User: The target is an acyl carrier protein from Nocardia, possibly a single domain of it. Its site spans helices and loops, and the binder is an antibody Fv.

Target: MSIVRDLLAEITRMPDFVSEVNSSENLVFAGVNSGDLIRLIAEIEKRYRTAIPADRVETLATISDFEALIVSLEKGHDSQCG

Starting binder: VH: QVQLVQSGAEVKKPGSSVKVSCKASGGTYSNNIISWVRQAPGQGLEWMGWINTRRGRTNYAQKFQGRVIITADESSNTAYMELNSLKSEDTAVYYCAKLIIELVRLGSTIDLVINTIWGQGTMVTVSS VL: DIVLTQTPLSLPVSLGDQASISCRSSQSILHGNRYNFLHWYLQKPGQSPKLLIYKTSNRESGVPDRFSGSGSGTDFTLKISRVEAEDLGVYFCSQLGRNGSETFGAGTKLELK

Co-folded model of the target and the binder:
Amino acid sequence: MSIVRDLLAEITRMPDFVSEVNSSENLVFAGVNSGDLIRLIAEIEKRYRTAIPADRVETLATISDFEALIVSLEKGHDSQCG
Amino acid sequence: QVQLVQSGAEVKKPGSSVKVSCKASGGTYSNNIISWVRQAPGQGLEWMGWINTRRGRTNYAQKFQGRVIITADESSNTAYMELNSLKSEDTAVYYCAKLIIELVRLGSTIDLVINTIWGQGTMVTVSS
Amino acid sequence: DIVLTQTPLSLPVSLGDQASISCRSSQSILHGNRYNFLHWYLQKPGQSPKLLIYKTSNRESGVPDRFSGSGSGTDFTLKISRVEAEDLGVYFCSQLGRNGSETFGAGTKLELK
């Protein structure tokens, strides 16, 4: 399971729904609440102690997009040892 | 900037089918959703369905379920709408539209920004 | 099924008038307790629709500030503070559903008296 799917399941409280969302599917069109998407970003920023730049935020539409974001933050997180 | 270019006008007989193309140019899709909307002369806008061009997943308006087929060819950045068993009341301008929904950072907050890009429309006339 | 009812269907004006167009949804369209995905389009004769207002009150880039949108839940309004000749045409409200489906109002024709 991806960190993104785990966070979405916690935020939405609908793990079965989240498991059925395709990773390349637009999350708003899949039925994810817009407030939950915004909370997903906030939880990621909290976990990695960073503010995601505006140009990265604009690329986030799918689970795969958020997973790619996490990969990039984990590379930076590893060098911080934090 | 993405532009949507549709195929040319068509004249069809009742009972036949029409297939309208919609090609994206000048960029790439960020969310891969193309919608189809029609407008009969002097009438309002009527949503027909959408396709996720990357996965081929579709969603059709109930009115058109069973008569409309929306497809896509990702390699050519082209979506298609096929409408079967044409009747005179299907005479309309058919539009493709790309709906863009983006998360945007505005200072300390995150918001959703929506934009749409429309094709030029394709007139389909159904007459005997 | 969500139905959008626009009033009036025809709105005769003089240039410089204030105009007000209503869009009523048959049920609440609030998304995630945060957004009403209620949009406004202008279609000028012979042209494709053009998005003016998204999410109730947000003007698209290049849309003059004489256009404003408001409302919540089921009742939404588009206002034009001083109508100009380029504002004439048919105004549609639309609603974007959770599954990406879209519903349009029947339209309001803004025309000269």

How do they meet?

Reply: The target offers nonpolar side chains at V28, F29, I38 and I41, along with acidic E25, E45 and E58. HC and LC denote the binder's heavy and light chains, numbered sequentially along each chain. All structures and binding changes here are computed, not measured.

User: The first mutant has HC R to S at position 105 and LC R to K at position 34. HC R105 forms a salt bridge with target E45, hydrogen-bonds to the I52 backbone and rests against A54. LC R34 grazes target S34, G35 and I38. Tighter, looser or the same?

Reply: Looser, by prediction, so the start remains the running best. The mutant cannot be placed reliably. Serine lacks arginine's reach and charge, a plausible cause, though the two mutations are not separated.

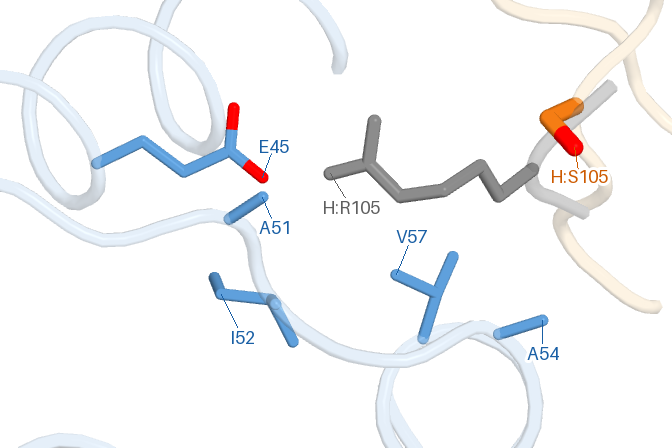
HC R to S at position 105 near target E45, I52 and A54, with the old side chain gray, the new orange and the target blue. These views use one predicted model apiece and draw its polar contacts as dashes; the text counts only contacts that most of the models share.

User: Take HC L to R at position 103, HC R to K at position 105 and LC G to A at position 100. HC L103 shares a backbone hydrogen bond with target E58, HC R105 pairs with target E45, and LC G100 brushes target F29. Does this strengthen binding?

Reply: No, predicted binding weakens, and the binder's placement is uncertain. Lysine keeps the charge but may not reproduce arginine's hydrogen bonds, and either other mutation could contribute.

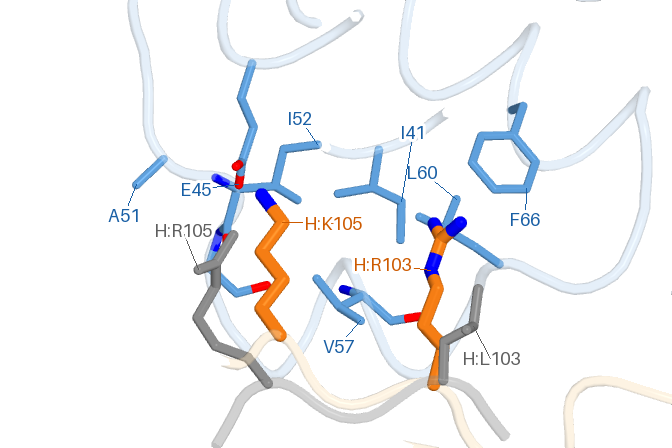
HC L to R at position 103 and R to K at position 105, near target I41, E45 and L60.

User: HC W50 lies against target F29, and LC H31 against target N33. Do HC W to L at position 50 and LC H to R at position 31 hurt?

Reply: Yes, they hurt modelled binding. No dependable structure emerges, but replacing two rings with differently shaped side chains may spoil the fit.

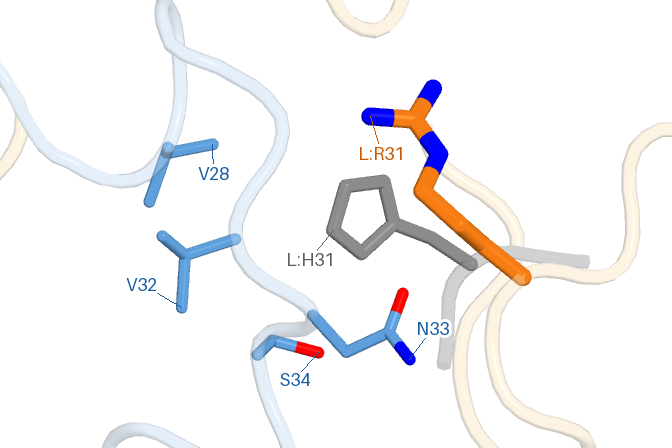
LC H to R at position 31, near target N33 and S34.

User: What is the verdict on HC E to Q at position 102 with LC R to E at position 98? HC E102 skims target E58, and LC R98 skims target V28 through G31.

Reply: Tighter in the prediction, making this the running best. HC Q102 rests on target E58 and hydrogen-bonds to its backbone, while LC E98 has no lasting contact. Elsewhere, HC R54 meets target S24, HC R55 meets target N22, and LC F37 leaves target V28. A neutral amide probably suits the acidic neighbour better than glutamate does, though the credit belongs to the pair.

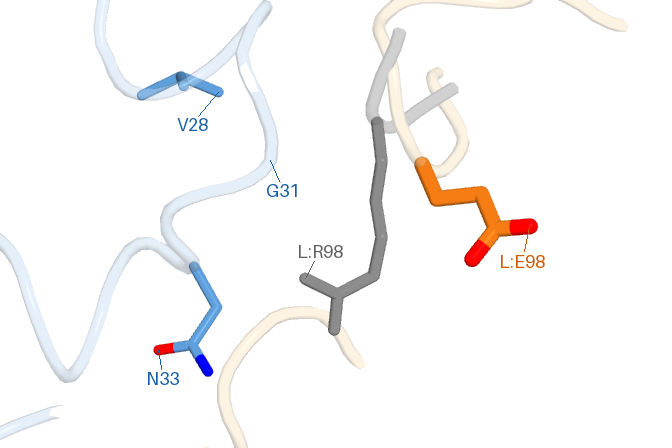
LC R to E at position 98, near target V28, G31 and N33.

User: Do HC S to T at position 30 and HC L to G at position 112 strengthen binding? The serine lightly touches target N26, T59, A61 and D65, and the leucine just reaches target S34.

Reply: No, computed binding is far weaker, with no trustworthy placement. Such faint contacts do not explain the drop. Glycine might loosen the long HC CDR3 loop.

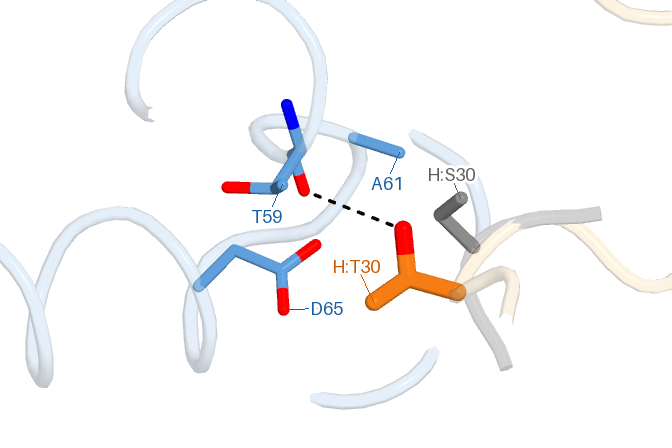
HC S to T at position 30, near target T59, A61 and D65.

User: HC Q102 bonds to the target's E58 backbone, and LC G32 grazes target N33 through G35. Is there harm in HC Q to T at position 102 with LC G to E at position 32?

Reply: Yes, binding is expected to suffer. The new contacts are uncertain, but threonine may be too short for that bond, or glutamate may crowd a spot suited to glycine.

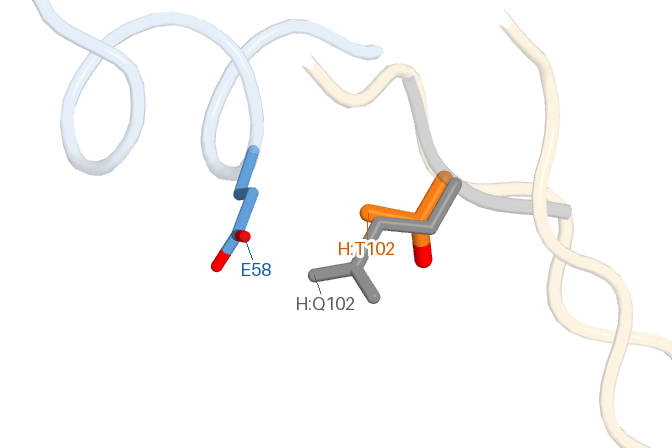
HC Q to T at position 102, beside target E58.

User: Give a verdict on HC R to F at position 54 with HC N to Q at position 115. The arginine leans on target S24, and the asparagine has no regular partner.

Reply: Predicted binding is tighter, and this becomes the running best. HC F54 spreads across target N22, S24 and E25, while HC Q115 stays out of contact. HC N31 gains hydrogen bonds to the target's S24 and N26 backbones and touches E25. HC W50 loses target F29, and HC R55 loses target N22. The flat ring may seat this target loop better, although its effect is not isolated.

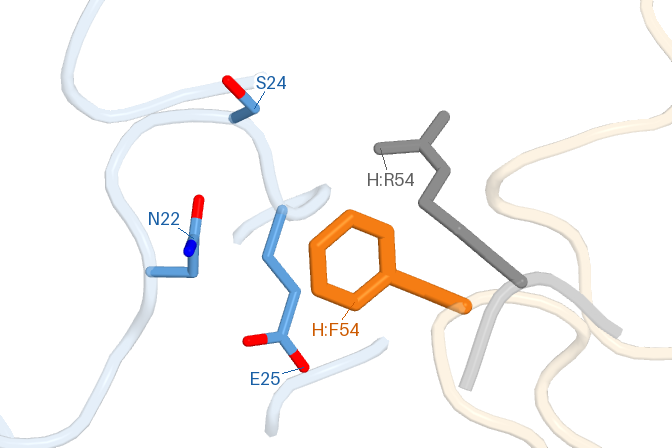
HC R to F at position 54, near target N22, S24 and E25.

User: HC R55 now forms a salt bridge with target E25, while HC L106 has no steady contact. Does binding strengthen with HC R to N at position 55 and HC L to R at position 106?

Reply: No, it weakens in the model. HC N55 holds target E25 through a hydrogen bond, and HC R106 finds no partner. These contacts do not establish which mutation is responsible.

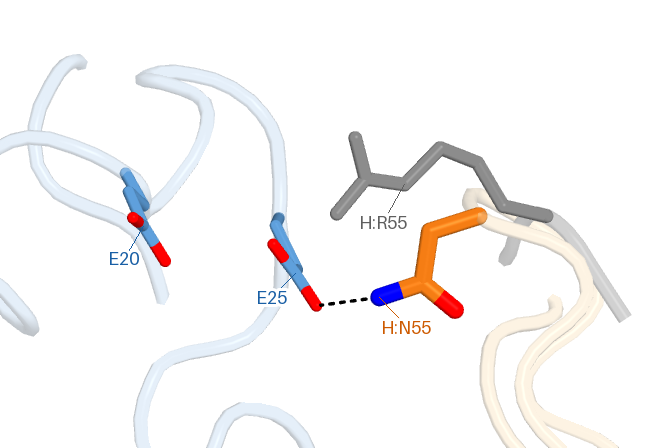
HC R to N at position 55, near target E20 and E25.

User: Do HC L to I at position 103 and HC V to I at position 104 hurt? The leucine sits against target I41, and the valine brushes target V57.

Reply: Yes, predicted binding falls sharply, and no reliable arrangement appears. Isoleucine branches closer to the backbone than leucine and is larger than valine, so shape may matter here as much as hydrophobicity.

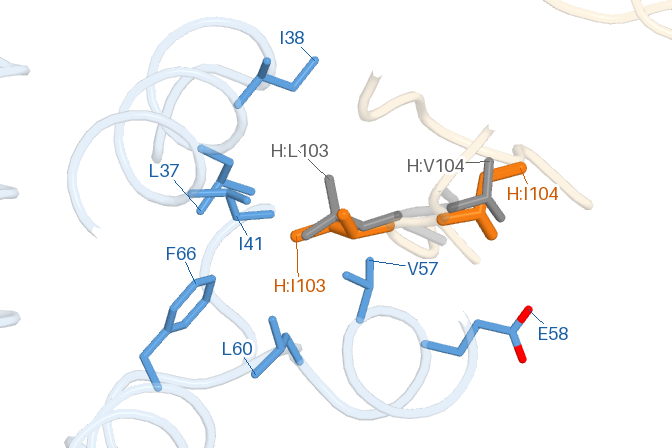
HC L to I at position 103 and V to I at position 104, near target I41, V57 and L60.

User: Consider HC N to H at position 52, HC I to V at position 110 and LC F to Q at position 37. HC N52 hydrogen-bonds to the target's F29 backbone, HC I110 covers target I38, I41 and V57, and LC F37 grazes target S34. Tighter, looser or unchanged?

Reply: Looser, as computed. HC H52 touches target E25 and F29 without that bond, HC V110 keeps target I41 and V57 but misses I38, and LC Q37 still grazes target S34. LC R34 and Y35 also lose target I38, and LC Y35 loses target S34. The missing bond and thinner nonpolar cover are both plausible causes.

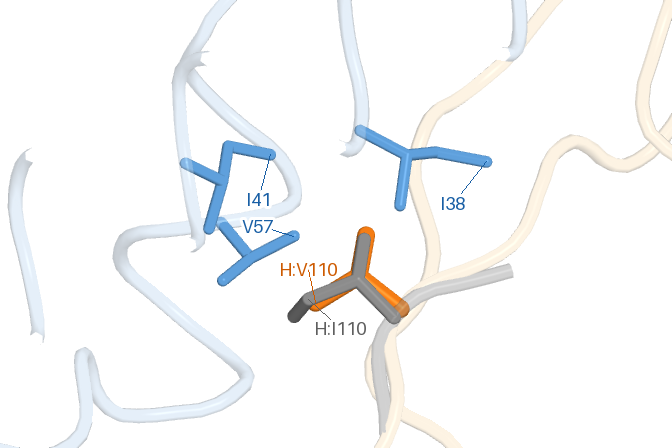
HC I to V at position 110, near target I38, I41 and V57.

User: HC F54 covers target N22, S24 and E25, and LC H31 meets target N33. Do HC F to N at position 54 and LC H to N at position 31 improve binding?

Reply: No, modelled binding weakens. The binder shifts, with HC N54 scarcely reaching target S24 and LC N31 out of contact. HC N31 loses target E25 and its bond to the N26 backbone, and LC R34 loses target I38. The smaller amides probably offer less supporting surface than the rings.

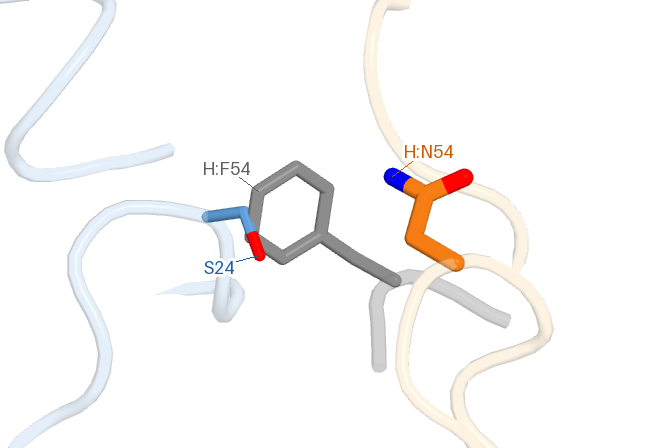
HC F to N at position 54, beside target S24.

User: On HC, take N to D at position 31, N to T at position 32 and F to G at position 54. HC N31 bonds to the target's S24 and N26 backbones, HC N32 brushes target F29, and HC F54 covers target N22, S24 and E25. Does this hurt?

Reply: Yes, the predicted loss is large. HC D31 retains only target N26, and HC T32 and G54 make no stable contact, although HC R55 regains target N22. Removing the ring may leave the loop unsupported, and aspartate may repel target E25.

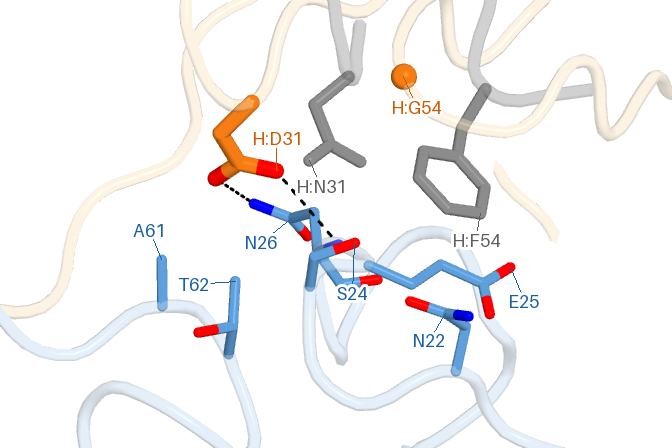
HC N to D at position 31 and F to G at position 54, near target N22, S24, E25 and N26.

User: What is the verdict on HC N to D at position 52 with HC R to A at position 105? The asparagine bonds to the target's F29 backbone, and the arginine engages target E45, I52 and A54.

Reply: Far looser, by prediction, with the placement unresolved. Alanine cannot form the salt bridge, and aspartate lacks asparagine's side-chain hydrogen-bond donor, so two anchors may fail together.

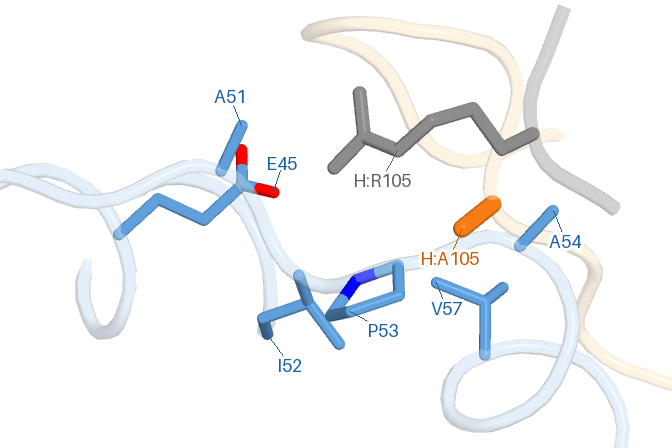
HC R to A at position 105, near target E45, I52 and A54.

User: Does HC R to N at position 55 strengthen binding alongside LC I to L at position 29 and LC E to A at position 60? HC R55 pairs with target E25, and neither LC residue consistently touches the target.

Reply: Yes, computed binding strengthens, and this becomes the running best. HC N55 hydrogen-bonds to target E25, both new LC residues stay out of contact, and LC R34 loses target I38. The contacts do not explain the gain. The same HC mutation fares worse when paired with HC R106, so the accompanying mutations appear to decide the direction.

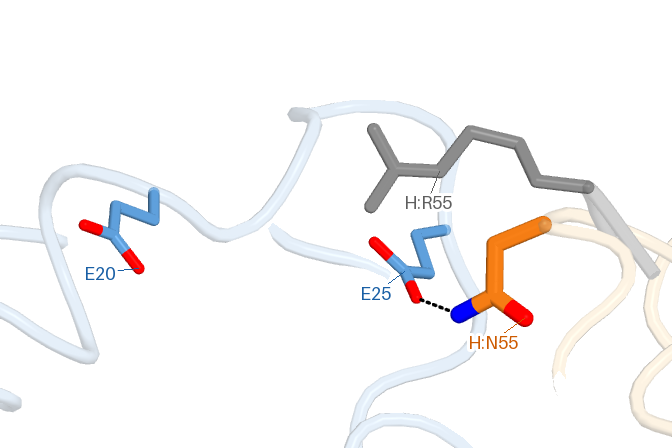
HC R to N at position 55, near target E20 and E25.

User: HC Q102 bonds to the target's E58 backbone, and HC V104 skims target V57 and E58. Do HC Q to N at position 102 and HC V to Y at position 104 hurt?

Reply: Yes, expected binding drops. HC N102 loses contact, while HC Y104 lies against target E58. Target V57 gains HC R105 but loses HC I110. The shorter amide probably cannot reach the backbone, and tyrosine apparently does not compensate.

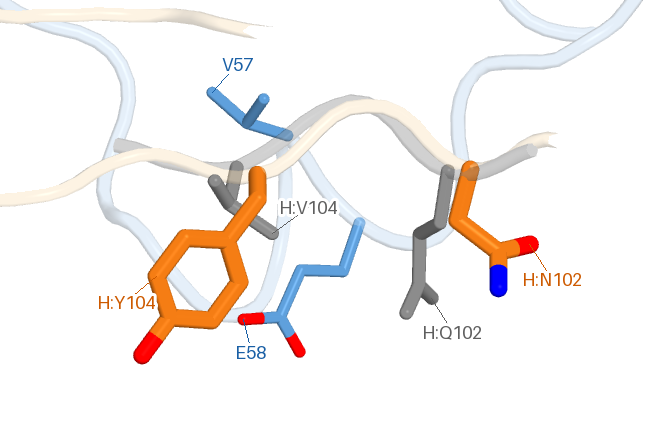
HC V to Y at position 104 and Q to N at position 102, near target V57 and E58.

User: Tighter, looser or the same for HC R to S at position 105 with LC R to V at position 34? HC R105 holds target E45, I52 and A54, while LC R34 now has no steady partner.

Reply: Far looser in the model. HC S105 keeps only target A54, and LC V34 remains out of contact. Losing the salt bridge and backbone hydrogen bond is the likeliest reason, consistent with every mutant that replaces HC R105, though none changes it alone.

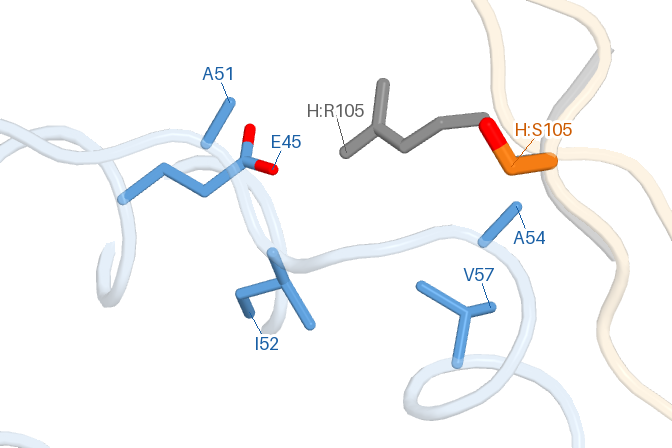
HC R to S at position 105, near target E45, I52 and A54.

User: Which design is best overall?

Reply: The best is this one: VH: QVQLVQSGAEVKKPGSSVKVSCKASGGTYSNNIISWVRQAPGQGLEWMGWINTFNGRTNYAQKFQGRVIITADESSNTAYMELNSLKSEDTAVYYCAKLIIQLVRLGSTIDLVIQTIWGQGTMVTVSS VL: DIVLTQTPLSLPVSLGDQASISCRSSQSLLHGNRYNFLHWYLQKPGQSPKLLIYKTSNRASGVPDRFSGSGSGTDFTLKISRVEAEDLGVYFCSQLGENGSETFGAGTKLELK

On HC it carries R to F at position 54, R to N at position 55, E to Q at position 102 and N to Q at position 115. On LC it carries I to L at position 29, E to A at position 60 and R to E at position 98. It is predicted to bind far better than the start, with a confidently modelled interface.

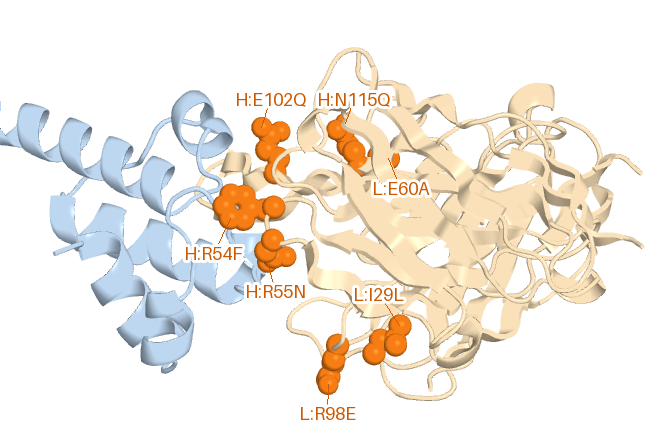
The whole final complex, with the target pale blue, the binder pale orange and side chains that differ from the start as orange spheres.

User: What does this target want from a binder?

Reply: The predictions favor an interface carried by HC, although these grouped mutations leave individual effects inferred. Nonpolar side chains cover the target's hydrophobic patches: HC I33, L99 and I101 around target F29, HC L103 on target I41 and L60, and HC I110 on target I38, I41 and V57. HC L112 rests on target S34.

Around that core, they favor arginine at HC 105 for target E45, a flat ring at HC 54 for the target's N22 to E25 loop, and neutral amides at HC 31, 52 and 102 for the target's backbone, with glutamine's length at 102. At HC 55, asparagine can suffice for target E25.

They argue against shortening these anchors, making those amides acidic, changing the branching at HC 103, or putting glycine at HC 54 or 112.